The target is a type II toxin-antitoxin system RelE/ParE family toxin from an unclassified Cenarchaeum.

Target sequence: MTSEVKWILVQSRQYEKHRKRYQHDQNVSKTLCERLKSLQDAKDPERLGDIKVGPLNGAYGTRLSKSVRLLFMVDRGAKIIRLLGIGDHKNVYHHD

Starting nanobody, numbered sequentially along the chain: QVQLVESGGGLVQAGGSLRLSCAASGFTRPVWRMEWYRQAPGKEREGVASIGGGGHGTRYADSVKGRFTISRDNAKNTVYLQMNSLKPEDTAVYYCNVLESISVGWITEYWGQGTQVTVSA

A model of the two together, with the target as the first chain:
Amino acid sequence: MTSEVKWILVQSRQYEKHRKRYQHDQNVSKTLCERLKSLQDAKDPERLGDIKVGPLNGAYGTRLSKSVRLLFMVDRGAKIIRLLGIGDHKNVYHHD
Amino acid sequence: QVQLVESGGGLVQAGGSLRLSCAASGFTRPVWRMEWYRQAPGKEREGVASIGGGGHGTRYADSVKGRFTISRDNAKNTVYLQMNSLKPEDTAVYYCNVLESISVGWITEYWGQGTQVTVSA
């Protein structure tokens, strides 16, 4: 299965730290893998998530479980998806 | 261990110039891009300039085109931002962002701690 025009996934050290928190949660990990593949292959990755407002303005979230979300941003100019974090809805976003 | 150290910030009068540096070390894989971002108080972080791993493919925010120049020295693993004709609205903390290629379609990004640039009227 060879990808043509694909989104480059950019992961931060914070995202990796968050991912490790869930590495033993089989349901979250499986869903994360499915979501990342879908994002990478999507024509419009924004449609795979719900837009966030406030301090998370410009970010999108998609559920990994009832309480756990993946947050991401889409940069169409660079053709990249930035993986912002994984966690419950009140602790996912990291301010810089 | 990867480290990014920004320097060159400071206080400057409008119309003046500053040159920012970001020294990168500890990378074991190719660097895909190096970028500068900035964040002013109460505003979201925004991209300023970007340069590809080979020193090509520069991009700039519209607000800085013609005034700022991004460059890199691969031997020193360092990226620079030459900022000329500075305006008060350029006041912000400037962050270095380095994008390390892990595999096809997968990048790890690293952020510096930031350096303050303050432009007085």
């Amino acid at each position: 299965m060879t990808s043509e025009v694909k989104w480059i996934l950019v992961q931060s050290r914070q995202y990796e730290k968050h991912r490790k928190r869930y590495q033993h949660d089989q349901n979250v990990s499986k869903t994360l893998c499915e979501r990342l593949k879908s994002l990478q292959d999507a024509k419009d990755p924004e449609r795979l998530g719900d837009i966030k407002v406030g301090p998370l303005n410009g970010a999108y979230g998609t559920r990994l479980s009832k309480s756990v979300r993946l947050l991401f941003m889409v940069d169409r100019g660079a053709k990249i998806i930035r993986l912002l974090g994984i966690g419950d809805h009140k602790n996912v976003y990291h301010h810089d | 261990q990867v480290q990014l150290v920004e320097s060159g910030g400071g206080l400057v009068q409008a119309g003046g110039s500053l040159r920012l540096s970001c020294a990168a070390s500890g990378f074991t894989r190719p660097v895909w891009r190096m970028e500068w971002y900035r964040q002013a108080p109460g505003k979201e972080r925004e991209g300023v300039a970007s340069i590809g791993g080979g020193g090509h493919g520069t991009r700039y925010a519209d607000s800085v085109k013609g005034r700022f120049t991004i460059s890199r020295d691969n031997a020193k693993n360092t990226v620079y931002l030459q900022m000329n004709s500075l305006k008060p609205e350029d006041t912000a903390v400037y962050y270095c962002n380095v994008l390390e290629s892990i595999s096809v379609g997968w990048i790890t990004e690293y952020w510096g701690q930031g350096t303050q640039v303050t432009v007085s009227a």

All structures and changes in binding described here are computed predictions, not measurements.

The first variant carries Y110I in the nanobody's CDR3, where the tyrosine only grazes the target's R13. It ranks lower than the starting design, which remains the current lead. No reliable complex is predicted, and so faint an original contact does not explain the loss.

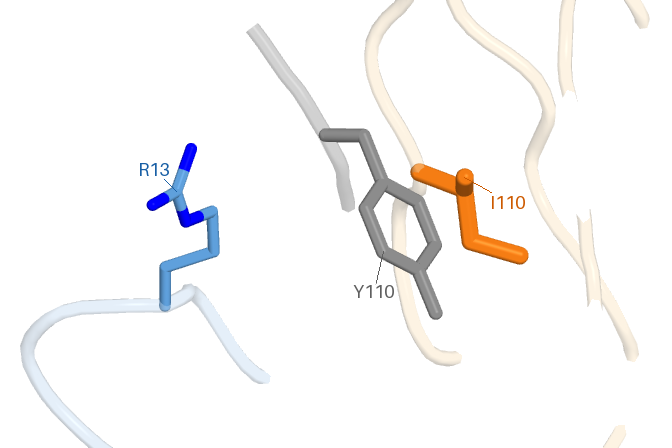
Y110I near target R13, with the old side chain in gray, the new one in orange and target residues in blue. In every panel, a dashed line is a polar contact in that particular model; the discussion ignores those that don't recur across predictions.

N97F+Y110N changes the same tyrosine along with CDR3 residue N97, which brushes the target's R82. This variant ranks far lower, and its placement on the target is uncertain. The effects of the two mutations cannot be separated, although both replacements of Y110 remove an aromatic ring that may help support the loop.

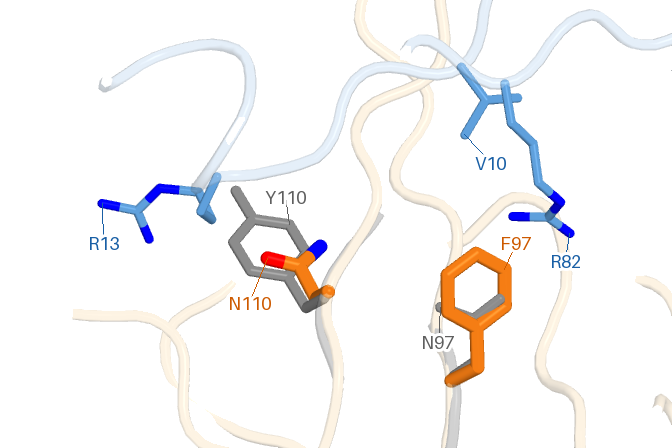
N97F+Y110N laid onto the earlier design's pose, with target V10, R13 and R82.

P30S+S101R alters one residue in CDR1 and one in CDR3, neither in steady contact with the target. The variant is predicted to bind more tightly and becomes the current lead. The new residues make no steady contact either, but the nanobody's T108 gains a hydrogen bond to target E16. The benefit may be indirect, through loop shape, and cannot be assigned to either mutation alone.

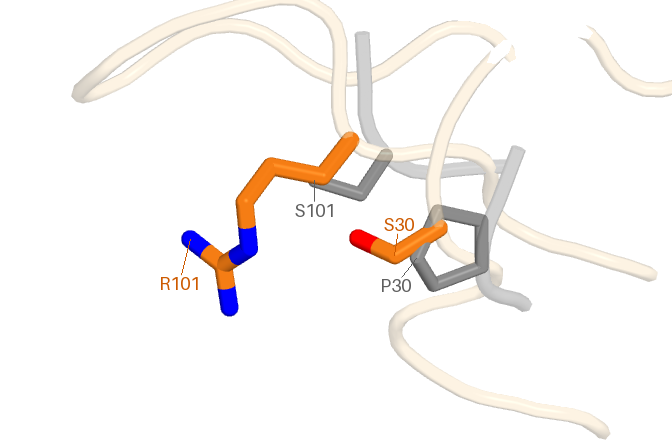
P30S+S101R, with no target residue close enough to be drawn.

I107Q replaces a CDR3 isoleucine that lies against target I8 and V10 while its backbone hydrogen-bonds to those of L9 and Q11, pairing with the target's strand. The variant ranks lower. Glutamine keeps all these contacts, so the likely cost is chemical: a polar amide is a poor partner for hydrophobic side chains.

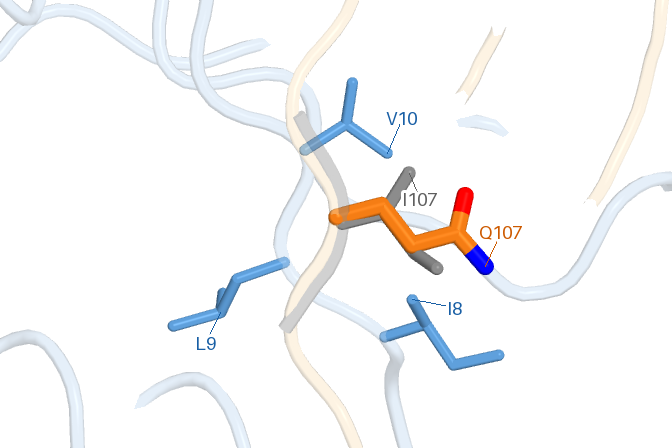
I107Q beside target I8, L9 and V10.

G105L adds a side chain to a CDR3 glycine whose backbone hydrogen-bonds to the target's L9 backbone and to Q40. The ranking is essentially unchanged, and the current lead keeps its glycine. Leucine preserves the bonds and rests against target K6 and Q40, but nanobody W32 loses contact with target I8, and T108 loses its bond to E16. The gains and losses may cancel.

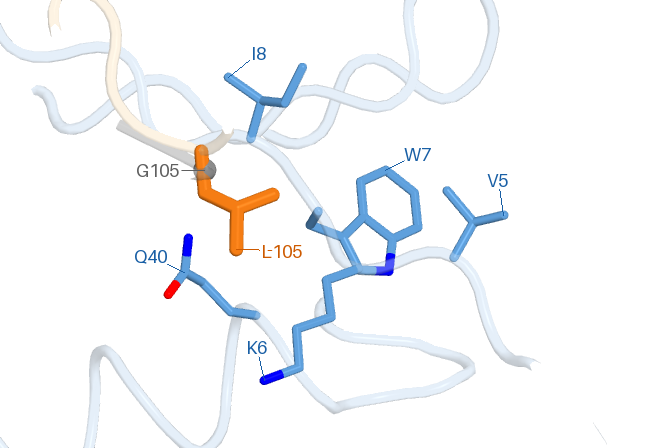
G105L among target V5, K6, W7, I8 and Q40.

W106Y+E109D changes two well-connected CDR3 residues. W106 nestles against target L9, Q11, L36 and L83. E109 touches target V10 and S12, pairs its backbone with Q11 and forms a salt bridge with R82. Predicted binding is much weaker, and no dependable binding geometry emerges. Both substitutions are conservative, but each shortens the side chain's reach, and either could be responsible.

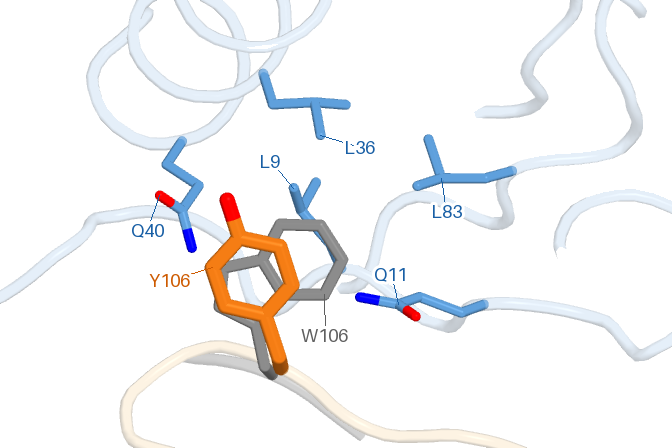
The W106Y mutation with target L9, Q11, L36, Q40 and L83.

I107V trims a carbon from the isoleucine that sits on target I8 and V10. This variant ranks higher and takes over as the current lead. Valine keeps the same packing and backbone bonds, while nanobody T108 loses a hydrogen bond to target Q11. The contacts do not explain the gain, though valine is both hydrophobic and well suited to a strand.

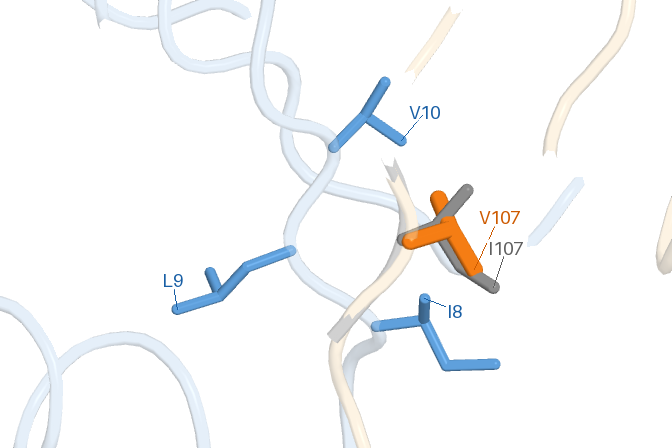
I107V against target I8, L9 and V10.

G105R+W106K puts positive charges in place of the glycine bonded to target L9 and Q40 and the tryptophan that reaches L36 and L83. The result ranks far lower. Arginine keeps the backbone bonds and adds packing and a hydrogen bond with target K6. Lysine still touches L9 and Q11 but loses L36 and L83. Uncovering these leucines is a plausible cause, although the arginine may contribute.

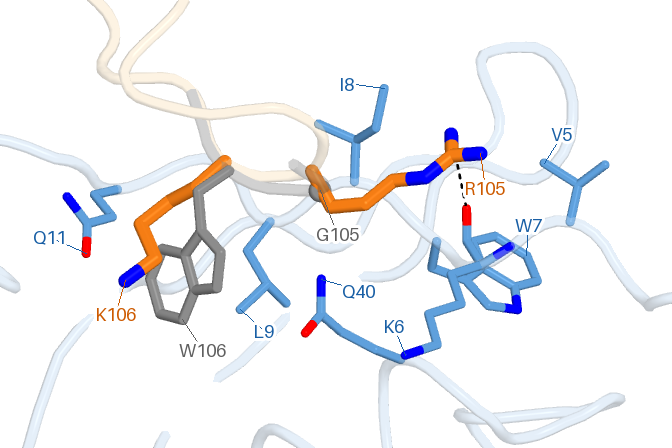
G105R+W106K with target V5, K6, W7, I8, L9, Q11 and Q40.

G105F+E109T changes that glycine again, together with the glutamate that bridges to target R82. The variant is predicted to bind much more weakly. Phenylalanine leans on target K6 and Q40, but the backbone bond to Q40 disappears. Threonine retains target V10 and Q11 while losing S12 and the salt bridge. New hydrogen bonds to Q11 from T108 and T109 apparently cannot make up for these losses.

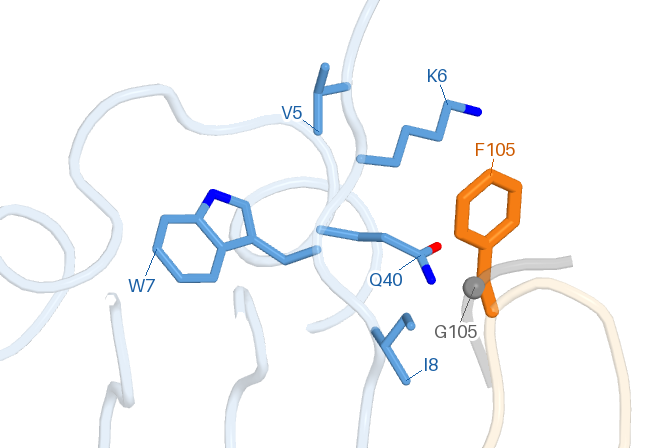
The G105F mutation near target V5, K6, W7, I8 and Q40.

W106L+E109D shortens both the tryptophan on the target's leucine patch and the glutamate beside R82. It ranks below the current lead. Leucine touches target L9 and Q11 but falls short of L36 and L83, suggesting that hydrophobicity needs size here. Aspartate keeps V10 and the salt bridge but loses S12 and the backbone bond to Q11, so both positions give something up.

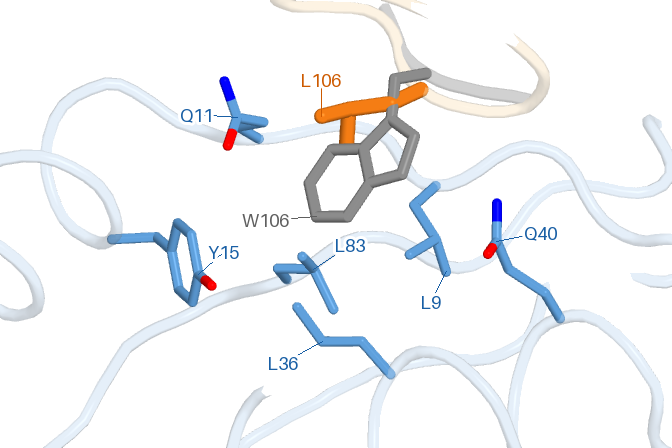
The W106L mutation with target L9, Q11, Y15, L36, Q40 and L83.

V107E introduces an acid where the nanobody's valine meets target I8 and V10. Predicted binding weakens sharply. The backbone pairing survives, but glutamate loses V10, and nanobody W32 loses target I80. Added contacts from T108 to target Q11 and from Y110 to R13 do not compensate. A charge probably suits this hydrophobic surface even less than glutamine's amide does.

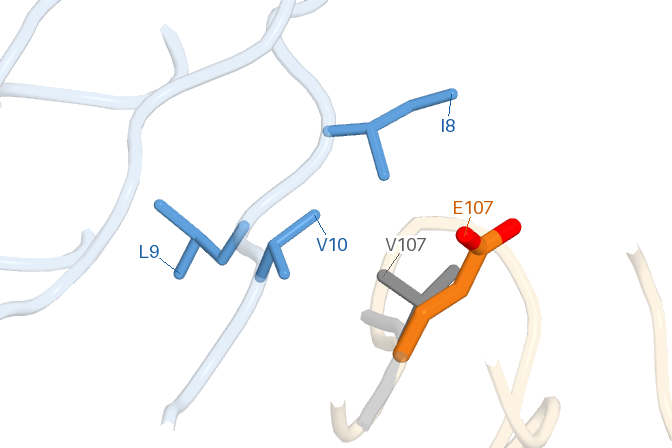
V107E beside target I8, L9 and V10.

V107L+T108M enlarges the valine on target I8 and V10 and replaces the neighboring threonine, which hydrogen-bonds to the target's Q11 backbone. The pair ranks higher and is carried forward as the current lead. Leucine preserves the valine's contacts, while methionine trades the hydrogen bond for packing along target Q11, S12 and E16. Its long, flexible side chain may cover that surface better, but the credit belongs to the two mutations together.

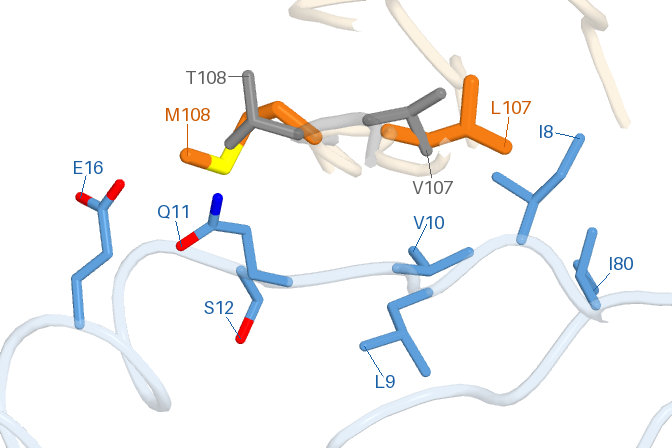
V107L+T108M with target I8, L9, V10, Q11, S12, E16 and I80.

L99P+E109Q changes a CDR3 leucine that lightly touches target V10, I80 and R82, and neutralizes the glutamate paired with R82. This variant ranks far lower, with no trustworthy model of the complex. Glutamine cannot form a salt bridge, and proline may distort the base of the loop; either could account for the result.

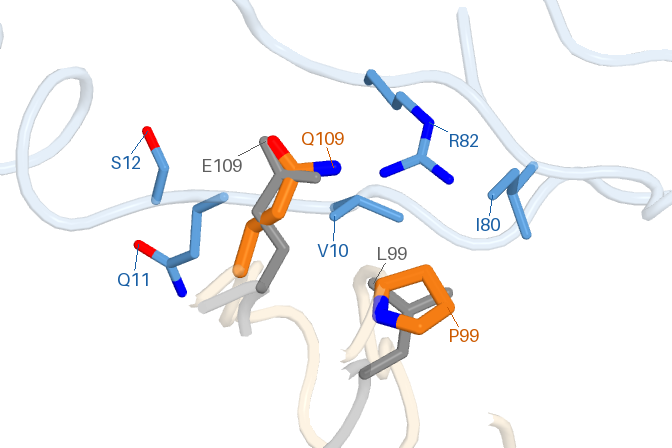
L99P+E109Q laid onto the earlier design's pose, with target V10, Q11, S12, I80 and R82.

N97D+L107F places an acid at the position that brushes target R82 and an aromatic ring at the one resting on I8 and V10. The variant is predicted to bind far more weakly. Aspartate makes no steady contact, and phenylalanine loses V10. Although nanobody W106 gains a hydrogen bond to target Q11, W32 loses I80, E35 loses its salt bridge to R82, and R59 loses G77. Such scattered losses suggest that the nanobody shifts, perhaps crowded by the ring or disturbed by the new charge.

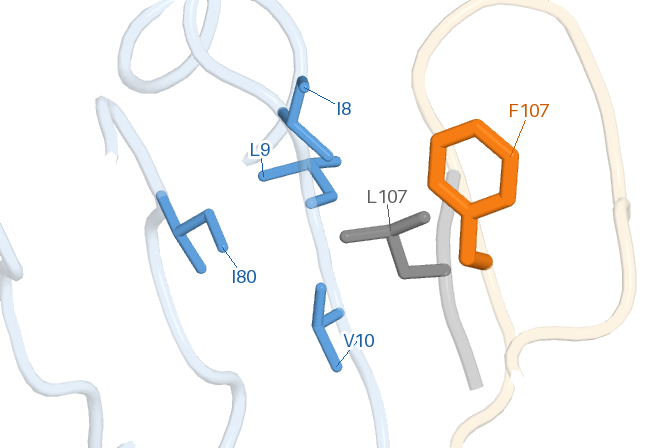
The L107F mutation with target I8, L9, V10 and I80.

E109D, now on its own, shortens the nanobody residue that contacts target V10, Q11, S12 and R82. It ranks lower. All its contacts persist, including the salt bridge, and nanobody N97 even gains a hydrogen bond to R82. The contacts therefore offer no clear explanation, though the shorter acid may reach the arginine with poorer geometry.

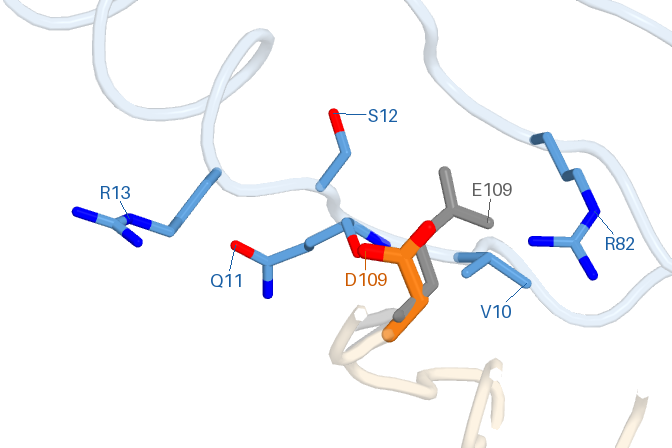
E109D among target V10, Q11, S12, R13 and R82.

G105L+L107V replaces the glycine bonded to target L9 and Q40 and restores valine over I8 and V10. Binding is predicted to be weaker than for the current lead. L105 again adds packing against target K6 and Q40, and valine keeps the leucine's contacts, but nanobody I102 loses target Q11. Because G105L is neutral in an earlier background, the result hints that leucine suits position 107 better when M108 is present, without isolating that effect.

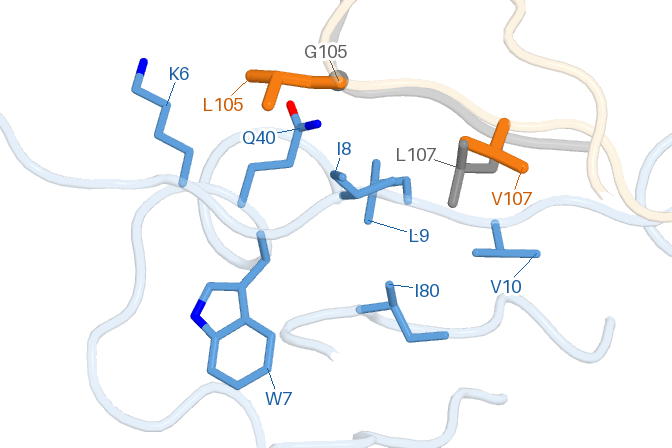
G105L+L107V with target K6, W7, I8, L9, V10, Q40 and I80.

W106S exchanges the nanobody's large ring on target L9, Q11, L36 and L83 for a small polar side chain. The variant ranks far lower. Serine hydrogen-bonds to Q11 but provides none of the packing, and nanobody I102 also loses Q11. This single mutation is the clearest evidence for the tryptophan's importance, which probably comes from burying the target's leucines.

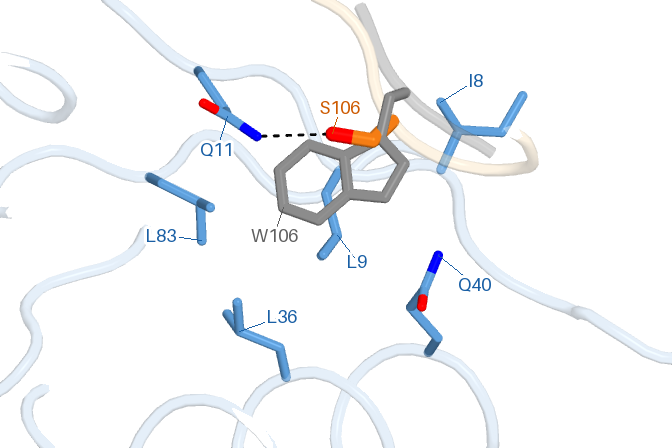
W106S with target I8, L9, Q11, L36, Q40 and L83.

E109P puts proline at the nanobody position that pairs with the target's Q11 backbone and bridges to R82. Predicted binding falls steeply. Proline touches target V10 and Q11, but both polar interactions vanish, and nanobody M108 loses target S12. Lacking both a backbone NH and a charge, proline probably undermines the strand pairing and the electrostatic anchor at once.

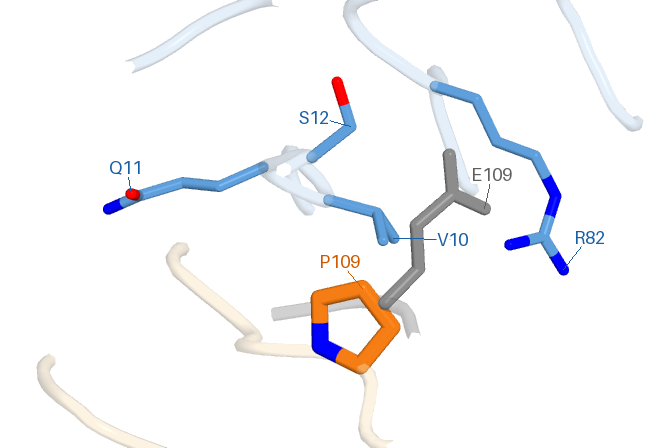
E109P beside target V10, Q11, S12 and R82.

The best design overall is the lead established by V107L+T108M. It differs from the start by P30S+S101R+I107L+T108M, ranks far higher, and has a confidently predicted interface.

Final nanobody sequence: QVQLVESGGGLVQAGGSLRLSCAASGFTRSVWRMEWYRQAPGKEREGVASIGGGGHGTRYADSVKGRFTISRDNAKNTVYLQMNSLKPEDTAVYYCNVLERISVGWLMEYWGQGTQVTVSA

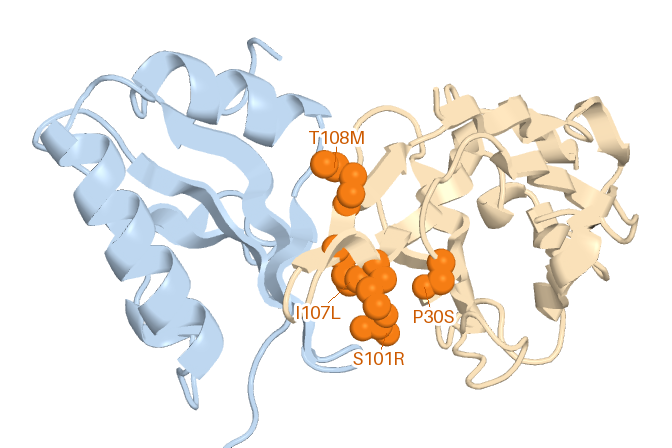
The final complex, with the target in pale blue, the nanobody in pale orange and the side chains that differ from the start as orange spheres.

For this target, the predictions favor a CDR3 that lies alongside the exposed strand, with nanobody positions 105, 107 and 109 hydrogen-bonding to the backbone of target L9 and Q11. The side chains then need to match the surface beside them. Position 106 favors tryptophan, large enough to cover target L36 and L83. Position 107 favors an aliphatic residue over I8 and V10, with leucine next to M108 the best combination tried. Position 109 favors glutamate, for both its charge and its reach to R82. Glycine suffices at 105, where leucine adds no net benefit.

Around this core, nanobody W32 covers target I8 and I80, E35 and Y37 engage R82, E44 bonds to N57, R59 meets D75, G77 and A78, and I102 rests on Q11; these residues are not tested by mutation. The predictions argue against smaller residues at 106, polar or charged ones at 107, and shortening, neutralizing or inserting proline at 109. They also favor keeping Y110 despite its faint contact, and, less certainly, avoiding an aromatic ring at 107.